The target is a DUF2283 domain-containing protein from Nocardia, possibly just one domain of it: MNPDLIDYVTWDDQHNVAYLALRQNTAGPRYAARTLPVQDSTDNEVVAALDFGADGELIGIELLRADSQLSAALKAKARTASETE

The starting binder is a 119-residue nanobody: QLQLVESGGGLVQPGGSLRLSCEASGFISNIYKTYWYRQAPGKQRELVAFILRDGNTDYADSVKGRFTISRDNAKNTVYLQMNSLRPEDTAIYYCVTKVLRGGLLQYYWGKGTPVTVSS

A model of the two together, with the target as the first chain:
């Protein structure tokens, strides 16, 4: 399978959070310069967040309701904390 | 391992103030961002505030103007100053960090510190 534009997925299923890291060309880590929270309009809770680098490009997506937000394909791609040690 | 030690929770009257602290130790050089979450009984966890590596902050609408997140890099500590507390702020407050480890961004959670706002 050809690697998609999502470089990796980390999933903390105990706490129901996940991170989708987008493929990068950089040699080192990129840190968010801006994070935009995404609110669910029904209860005003933040359910996701978008991370942007200093150039304004999207570098990652946080999912705060991961169990319902991750597709089966993304769950299959996901790495847990124990698998990353 | 990264460890998070939370403190500062307790019982306070409405209108009162508390300052929560989250001290990080262990492999702290790769901390990407730090959050405060809270969870009231019977409710889902909600994001309260976050602070990015470069110091930028944001807040949930329910706490804007009342809560302030800040960081002291010399002490590896993130604070949540909570003013004008209301009964609906009653929850367990969790310090959470996102850390770059082995090339991956992962979450580390504190044990939580309870805050009760009641007459």
């Amino acid at each position: 399978m050809n690697p998609d534009l999502i470089d990796y997925v980390t999933w903390d299923d105990q706490h129901n959070v996940a991170y989708l890291a987008l493929r990068q060309n950089t040699a080192g880590p990129r840190y968010a310069a801006r994070t935009l929270p995404v609110q669910d309009s029904t209860d005003n809770e933040v359910v996701a967040a978008l991370d942007f680098g200093a150039d304004g490009e999207l570098i990652g997506i946080e999912l705060l309701r991961a169990d319902s937000q991750l597709s089966a394909a993304l769950k299959a791609k996901a790495r847990t904390a124990s698998e990353t040690e | 391992q990264l460890q998070l030690v939370e403190s500062g929770g307790g019982l306070v009257q409405p209108g009162g103030s508390l300052r929560l602290s989250c001290e990080a130790s262990g492999f702290i050089s790769n901390i990407y961002k730090t959050y405060w979450y809270r969870q009231a009984p019977g409710k889902q966890r909600e994001l309260v505030a976050f602070i990015l590596r470069d110091g930028n902050t944001d807040y949930a609408d329910s706490v804007k103007g009342r809560f302030t997140i800040s960081r002291d890099n010399a002490k590896n500590t993130v604070y949540l100053q909570m003013n004008s507390l209301r009964p609906e702020d009653t929850a367990i407050y969790y310090c959470v960090t996102k850390v770059l480890r082995g090339g991956l961004l992962q979450y580390y959670w504190g044990k939580g510190t309870p805050v009760t706002v009641s007459s």

The site consists mainly of target strands and loops, with aromatic Tyr19 and Tyr31 and acidic Asp51 and Glu62. The nanobody meets it with all three binding loops (CDR1 to CDR3) and part of its framework. All structures and effects on binding here are computational predictions, not measurements. Numbering is sequential along each chain, and residues belong to the binder unless assigned to the target.

Q: In CDR1, Tyr32 lies against target Tyr31 and hydrogen-bonds to target Asp51 and the Ala32 backbone. In CDR3, Leu105 contacts target Tyr8, Thr10 and Tyr19. If you tried Tyr32Asp/Leu105Val, what outcome would you anticipate?

A: A large predicted improvement, making this the running best. Val105 preserves the old contacts, and Leu100 gains target Arg30 and Tyr31. Asp32 keeps the backbone bond but puts its negative charge near target Asp51. Smaller side chains may let the loops settle better, though neither mutation can be credited alone.

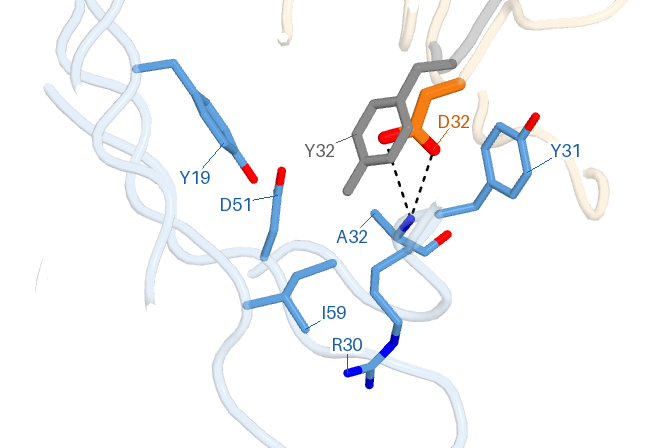
Tyr32Asp, with the old side chain gray, the new one orange and target residues, including Tyr31, Ala32 and Asp51, blue. Here and below, any dashes link polar atoms that lie close in one sampled model; a bond that most other predictions lack is treated as absent in the text.

Q: Phe50 in CDR2 rests on target Thr35 and Pro37. Would you expect Phe50Thr to help the binder engage?

A: No, it should hinder engagement. Threonine loses both contacts, probably because it is too short to cover this patch.

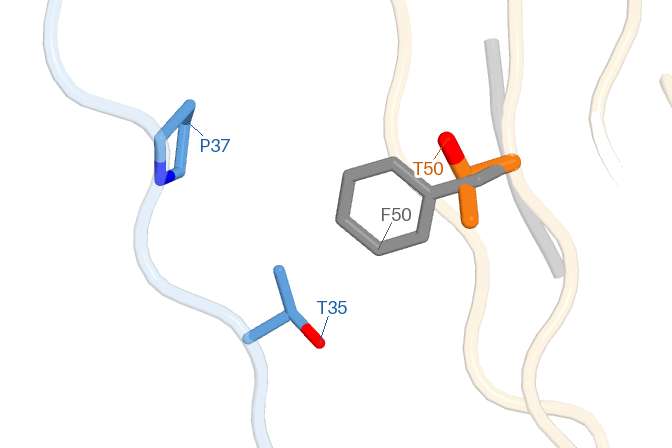
Phe50Thr beside target Thr35 and Pro37.

Q: Val105 touches target Tyr19, and its backbone bonds to target Tyr8 and Thr10. Does Val105Arg compromise recognition?

A: Yes, predicted recognition suffers, although arginine adds hydrogen bonds to target Tyr19 and the Arg30 backbone. Lys98 and Leu100 each lose an interaction with those residues, so the long side chain may compete with its neighbours.

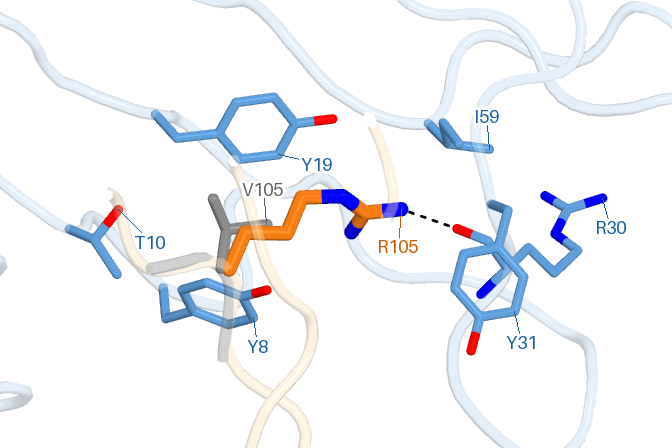
Val105Arg among target Tyr8, Thr10, Tyr19 and Arg30.

Q: Asn30 in CDR1 hydrogen-bonds to target Tyr31. Does Asn30Asp favour or disfavour binding?

A: It is predicted to do neither, so Asn30 stays. Aspartate only grazes the tyrosine, suggesting that the bond contributes little.

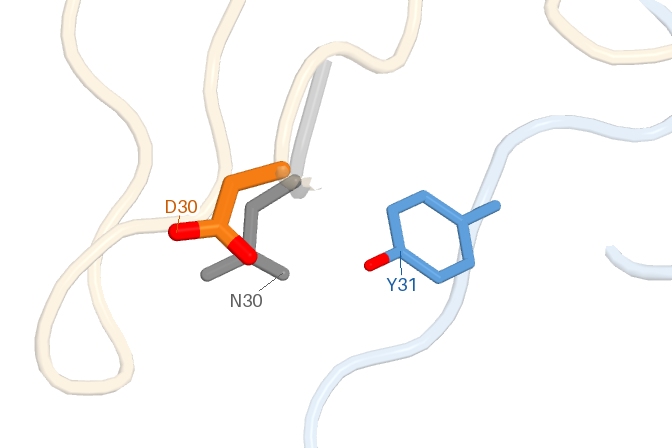
Asn30Asp near target Tyr31.

Q: Tyr107 in CDR3 contacts target Val17 and hydrogen-bonds to target Glu62. What would you anticipate from Tyr107Trp?

A: A computed improvement, carried into the running best. Tryptophan gives up that bond but spreads across target Thr10, Asp12, Val17, Ala18 and Tyr19. Its broader ring system probably covers these strands better.

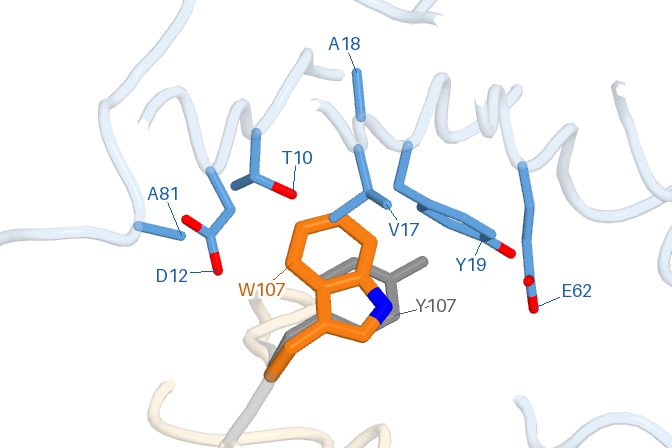
Tyr107Trp with target Thr10, Asp12, Val17, Tyr19 and Glu62.

Q: Leu52 in CDR2 sits against target Ala33 and Arg34. Should Leu52Tyr help engagement?

A: No, it is expected to hinder engagement severely. Tyrosine bonds to the target Thr35 backbone, but Asn56 loses its bond to target Ala33, and Trp107 loses some packing. The larger ring may shift the binder out of position.

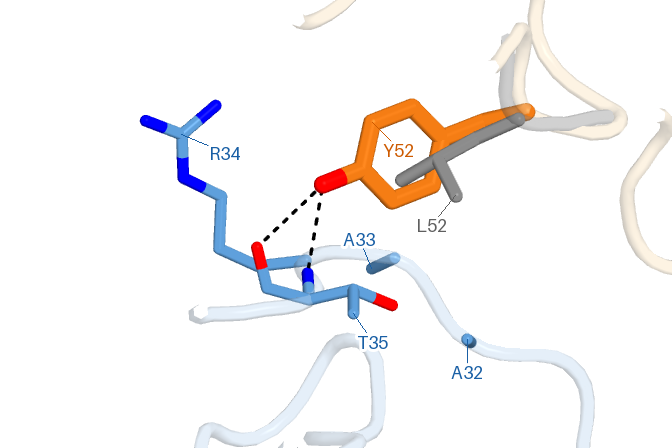
Leu52Tyr along target Ala32 to Thr35.

Q: Leu104 in CDR3 touches target Tyr8 and Arg79. Does Leu104Phe compromise recognition?

A: No, modelled recognition is about the same, and Leu104 stays. Phenylalanine meets the same partners, so either hydrophobic side chain seems adequate.

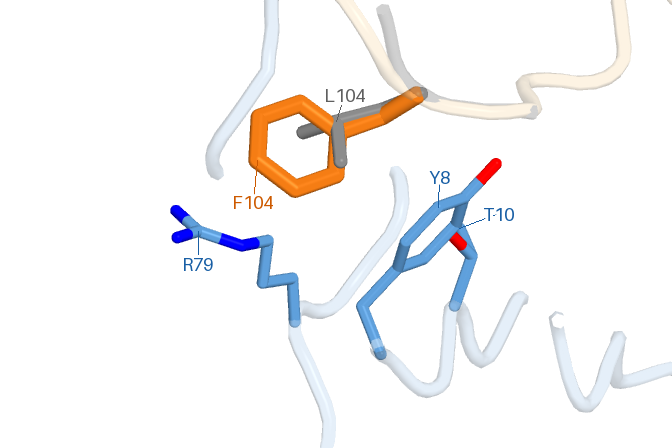
Leu104Phe near target Tyr8, Thr10 and Arg79.

Q: Asp32 contacts target Tyr31 and Ala32, while the backbone of Gly103 in CDR3 bonds to target Tyr8. Does Asp32Pro/Gly103Leu favour or disfavour binding?

A: It strongly disfavours predicted binding. The binder cannot be placed reliably, so there are no new contacts to read. Proline restricts the backbone and replacing glycine removes flexibility, so either mutation could distort its loop.

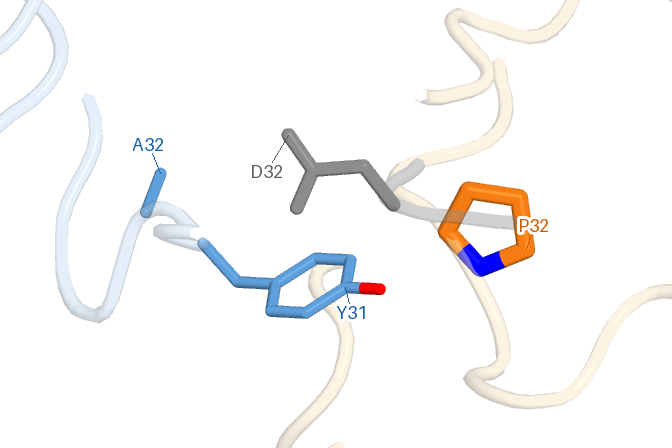
Asp32Pro with target Tyr31 and Ala32.

Q: Ser29 in CDR1 only brushes target Tyr31. If you tried Ser29Thr, what would you anticipate?

A: Essentially no predicted change, and Ser29 stays. Threonine is just as peripheral, which probably leaves its extra methyl group little to do.

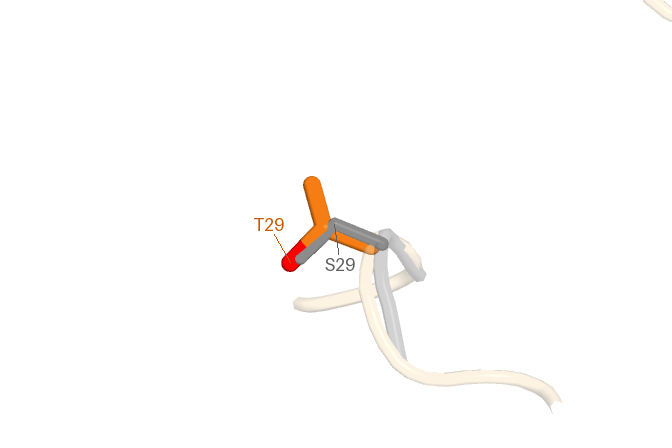
Ser29Thr, with no target residue close enough to draw.

Q: Ser29 skims target Tyr31, and Arg101 in CDR3 has no consistent target partner. Would you expect Ser29Gln/Arg101Lys to help?

A: No, computed engagement seems unaffected, and neither mutation is kept. Neither new side chain gains a contact, as might be expected at the margins of the site.

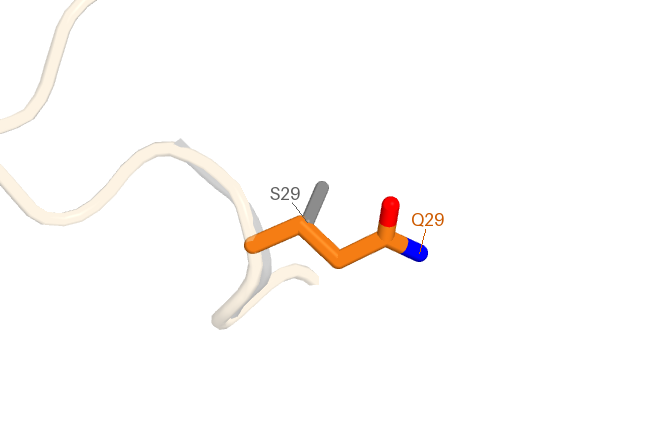
Ser29Gln, with no target residue within drawing range.

Q: Ile31 in CDR1 makes only glancing contact with target Tyr31. Does Ile31Trp compromise recognition?

A: Yes, predicted recognition is compromised. Tryptophan gains no contact, and Asp61 loses a hydrogen bond to target Gln39. The local contacts do not explain the decline.

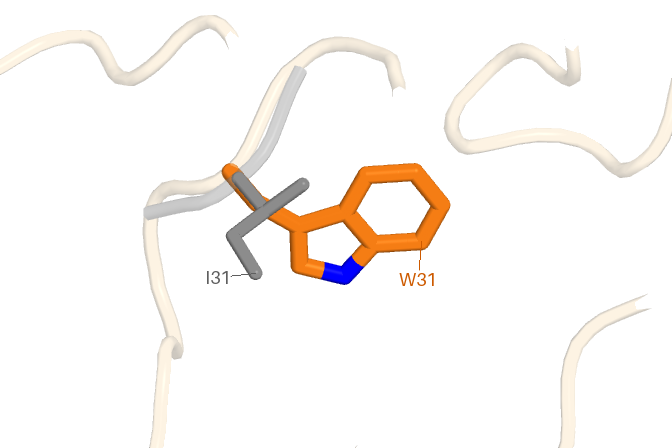
Ile31Trp, with no target residue near enough to show.

Q: Lys98 in CDR3 lies against target Tyr19 and forms salt bridges with target Asp51 and Glu62, while Trp107 covers the patch around target Val17. Does Lys98Arg/Trp107Tyr favour or disfavour binding?

A: It disfavours modelled binding. Arg98 keeps the bridges but leaves target Tyr19, and Lys33 loses target Thr35 and Asp51. Tyr107 regains target Glu62 but covers less surface. Undoing the earlier tryptophan gain could explain this step, so arginine's own effect is uncertain.

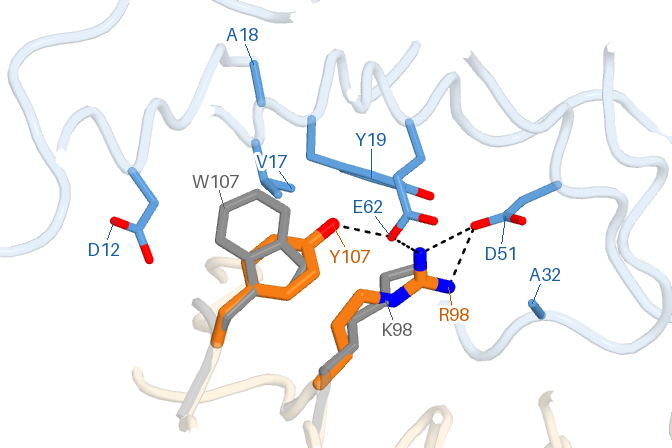
Lys98Arg/Trp107Tyr among target Val17, Tyr19, Asp51 and Glu62.

Q: Asp32 touches target Tyr31 and bonds to the target Ala32 backbone, close to the like charge of target Asp51. What outcome would you anticipate from Asp32Leu?

A: A large predicted decline. Leucine still meets the tyrosine but loses the hydrogen bond, and Phe50, Asp61 and Leu100 lose contacts too. That polar anchor seems to matter more than relieving charge repulsion.

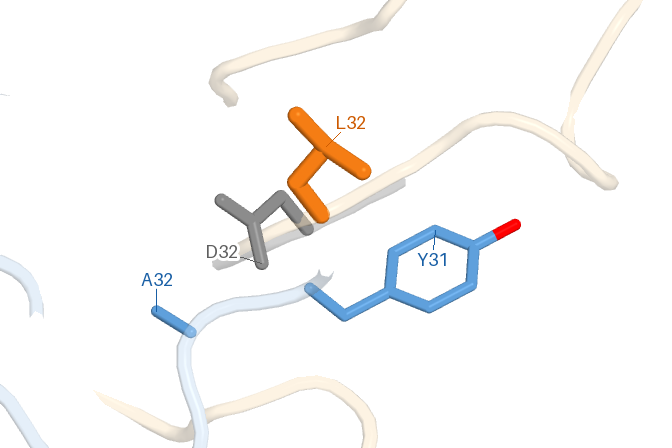
Asp32Leu beside target Tyr31 and Ala32.

Q: Gly102 in CDR3 makes no lasting contact with the target. Would you expect Gly102Pro to help engagement?

A: Yes, it is predicted to help, and it joins the running best. Proline has no regular partner either, but Val105 now nestles against target Thr10 and Lys33 against target Glu62, while CDR3 releases target Tyr8. The contacts give no clear explanation, though proline may stiffen the loop in a useful shape.

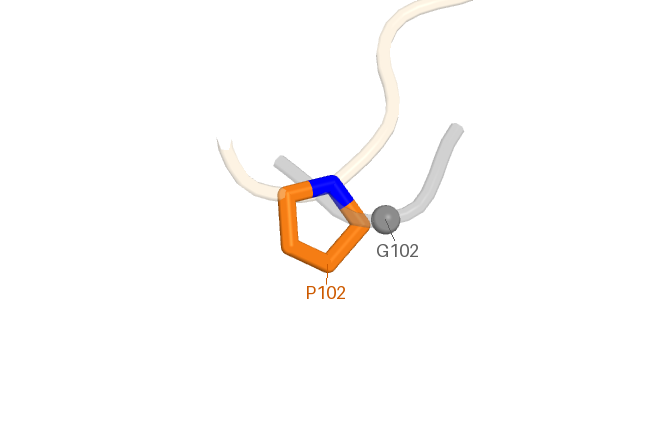
Gly102Pro, with no target residue close enough to appear.

Q: Asp58 in CDR2 grazes target Thr35 and Pro37, and Leu100 in CDR3 rests on target Pro29 and Tyr31. Does Asp58Gly/Leu100Pro compromise recognition?

A: No, predicted recognition is essentially unaffected, and the running best stands. Gly58 gives up only marginal contacts, while Pro100 trades target Pro29 for Arg30, plausibly an even exchange.

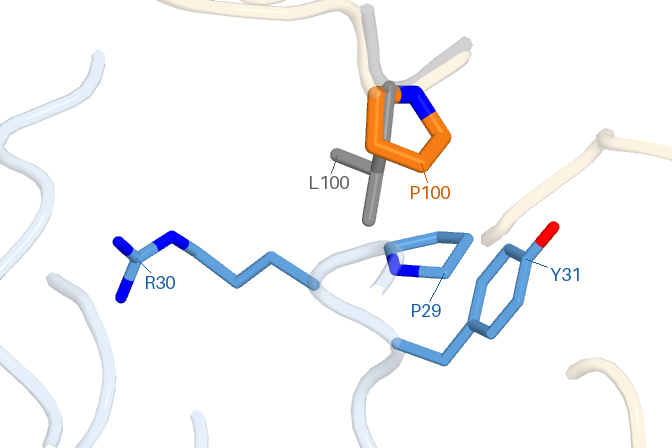
Leu100Pro with target Pro29, Arg30 and Tyr31.

Q: Trp107 spans target Thr10, Asp12 and Val17 to Tyr19. Does Trp107Leu favour or disfavour binding?

A: It disfavours computed binding. Leucine scarcely reaches target Asp12 and Val17, suggesting that this patch needs breadth as well as hydrophobicity.

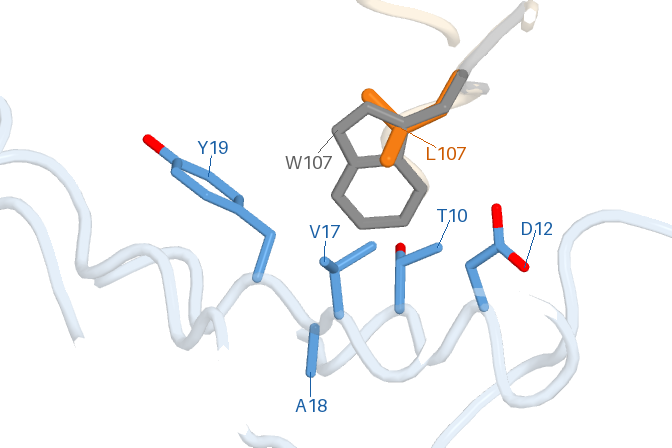
Trp107Leu with target Thr10, Asp12 and Val17 to Tyr19.

Q: Leu52 now lies along target Ala32, Ala33 and Arg34. If you tried Leu52Phe, what would you anticipate?

A: A predicted decline. Phenylalanine also reaches target Thr35, but Lys33 and Tyr35 lose their packing against target Glu62. As with tyrosine here, aromatic bulk seems to disturb the fit elsewhere.

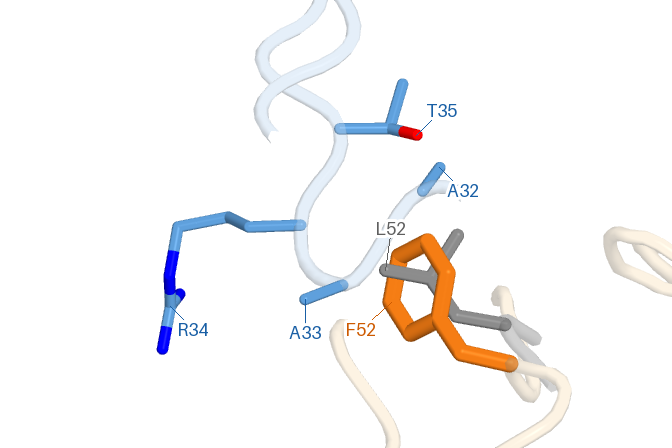
Leu52Phe along target Ala32 to Thr35.

Q: Gln106 in CDR3 lightly brushes target Thr84. Should Gln106Leu help engagement?

A: No, modelled engagement seems unaffected, and Gln106 stays. Leucine sits more snugly against that threonine, but the contact apparently adds little.

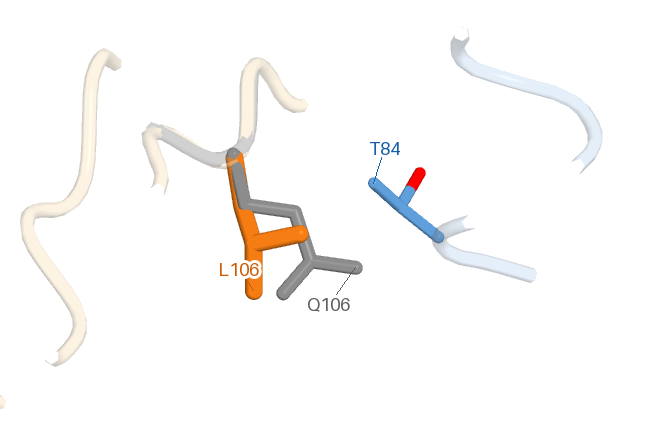
Gln106Leu beside target Thr84.

The best design in the series carries Tyr32Asp/Gly102Pro/Leu105Val/Tyr107Trp and is predicted to bind far better than the start: QLQLVESGGGLVQPGGSLRLSCEASGFISNIDKTYWYRQAPGKQRELVAFILRDGNTDYADSVKGRFTISRDNAKNTVYLQMNSLRPEDTAIYYCVTKVLRPGLVQWYWGKGTPVTVSS

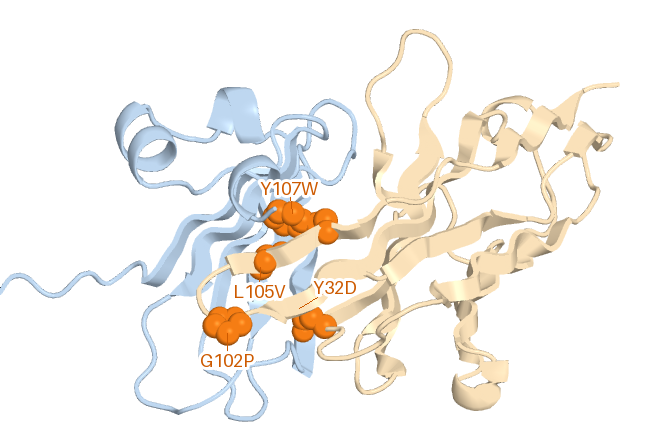
The final complex, with the target pale blue, the binder pale orange and side chains that differ from the start as orange spheres.

Against this target, the predictions favour broad aromatic side chains at two positions: Trp107 over the strands around target Val17, and Phe50 on target Thr35 and Pro37. They favour a small hydrogen-bonding residue at 32, where aspartate reaches the target Ala32 backbone, along with leucine at 52, compact valine at 105 and proline at 102. The best design also keeps Lys33 and Lys98 paired with target Asp51 and Glu62, and Trp109 against target His15 and Val17, although no step tests these alone.

The predictions argue against aromatic rings at 52, smaller side chains at 50 or 107, leucine at 32, arginine at 105, tryptophan at 31, and proline at 32 combined with leucine at 103. The mutations tried at 29, 30, 104 and 106 make little difference, and an added contact is no sure gain, especially when it costs others elsewhere.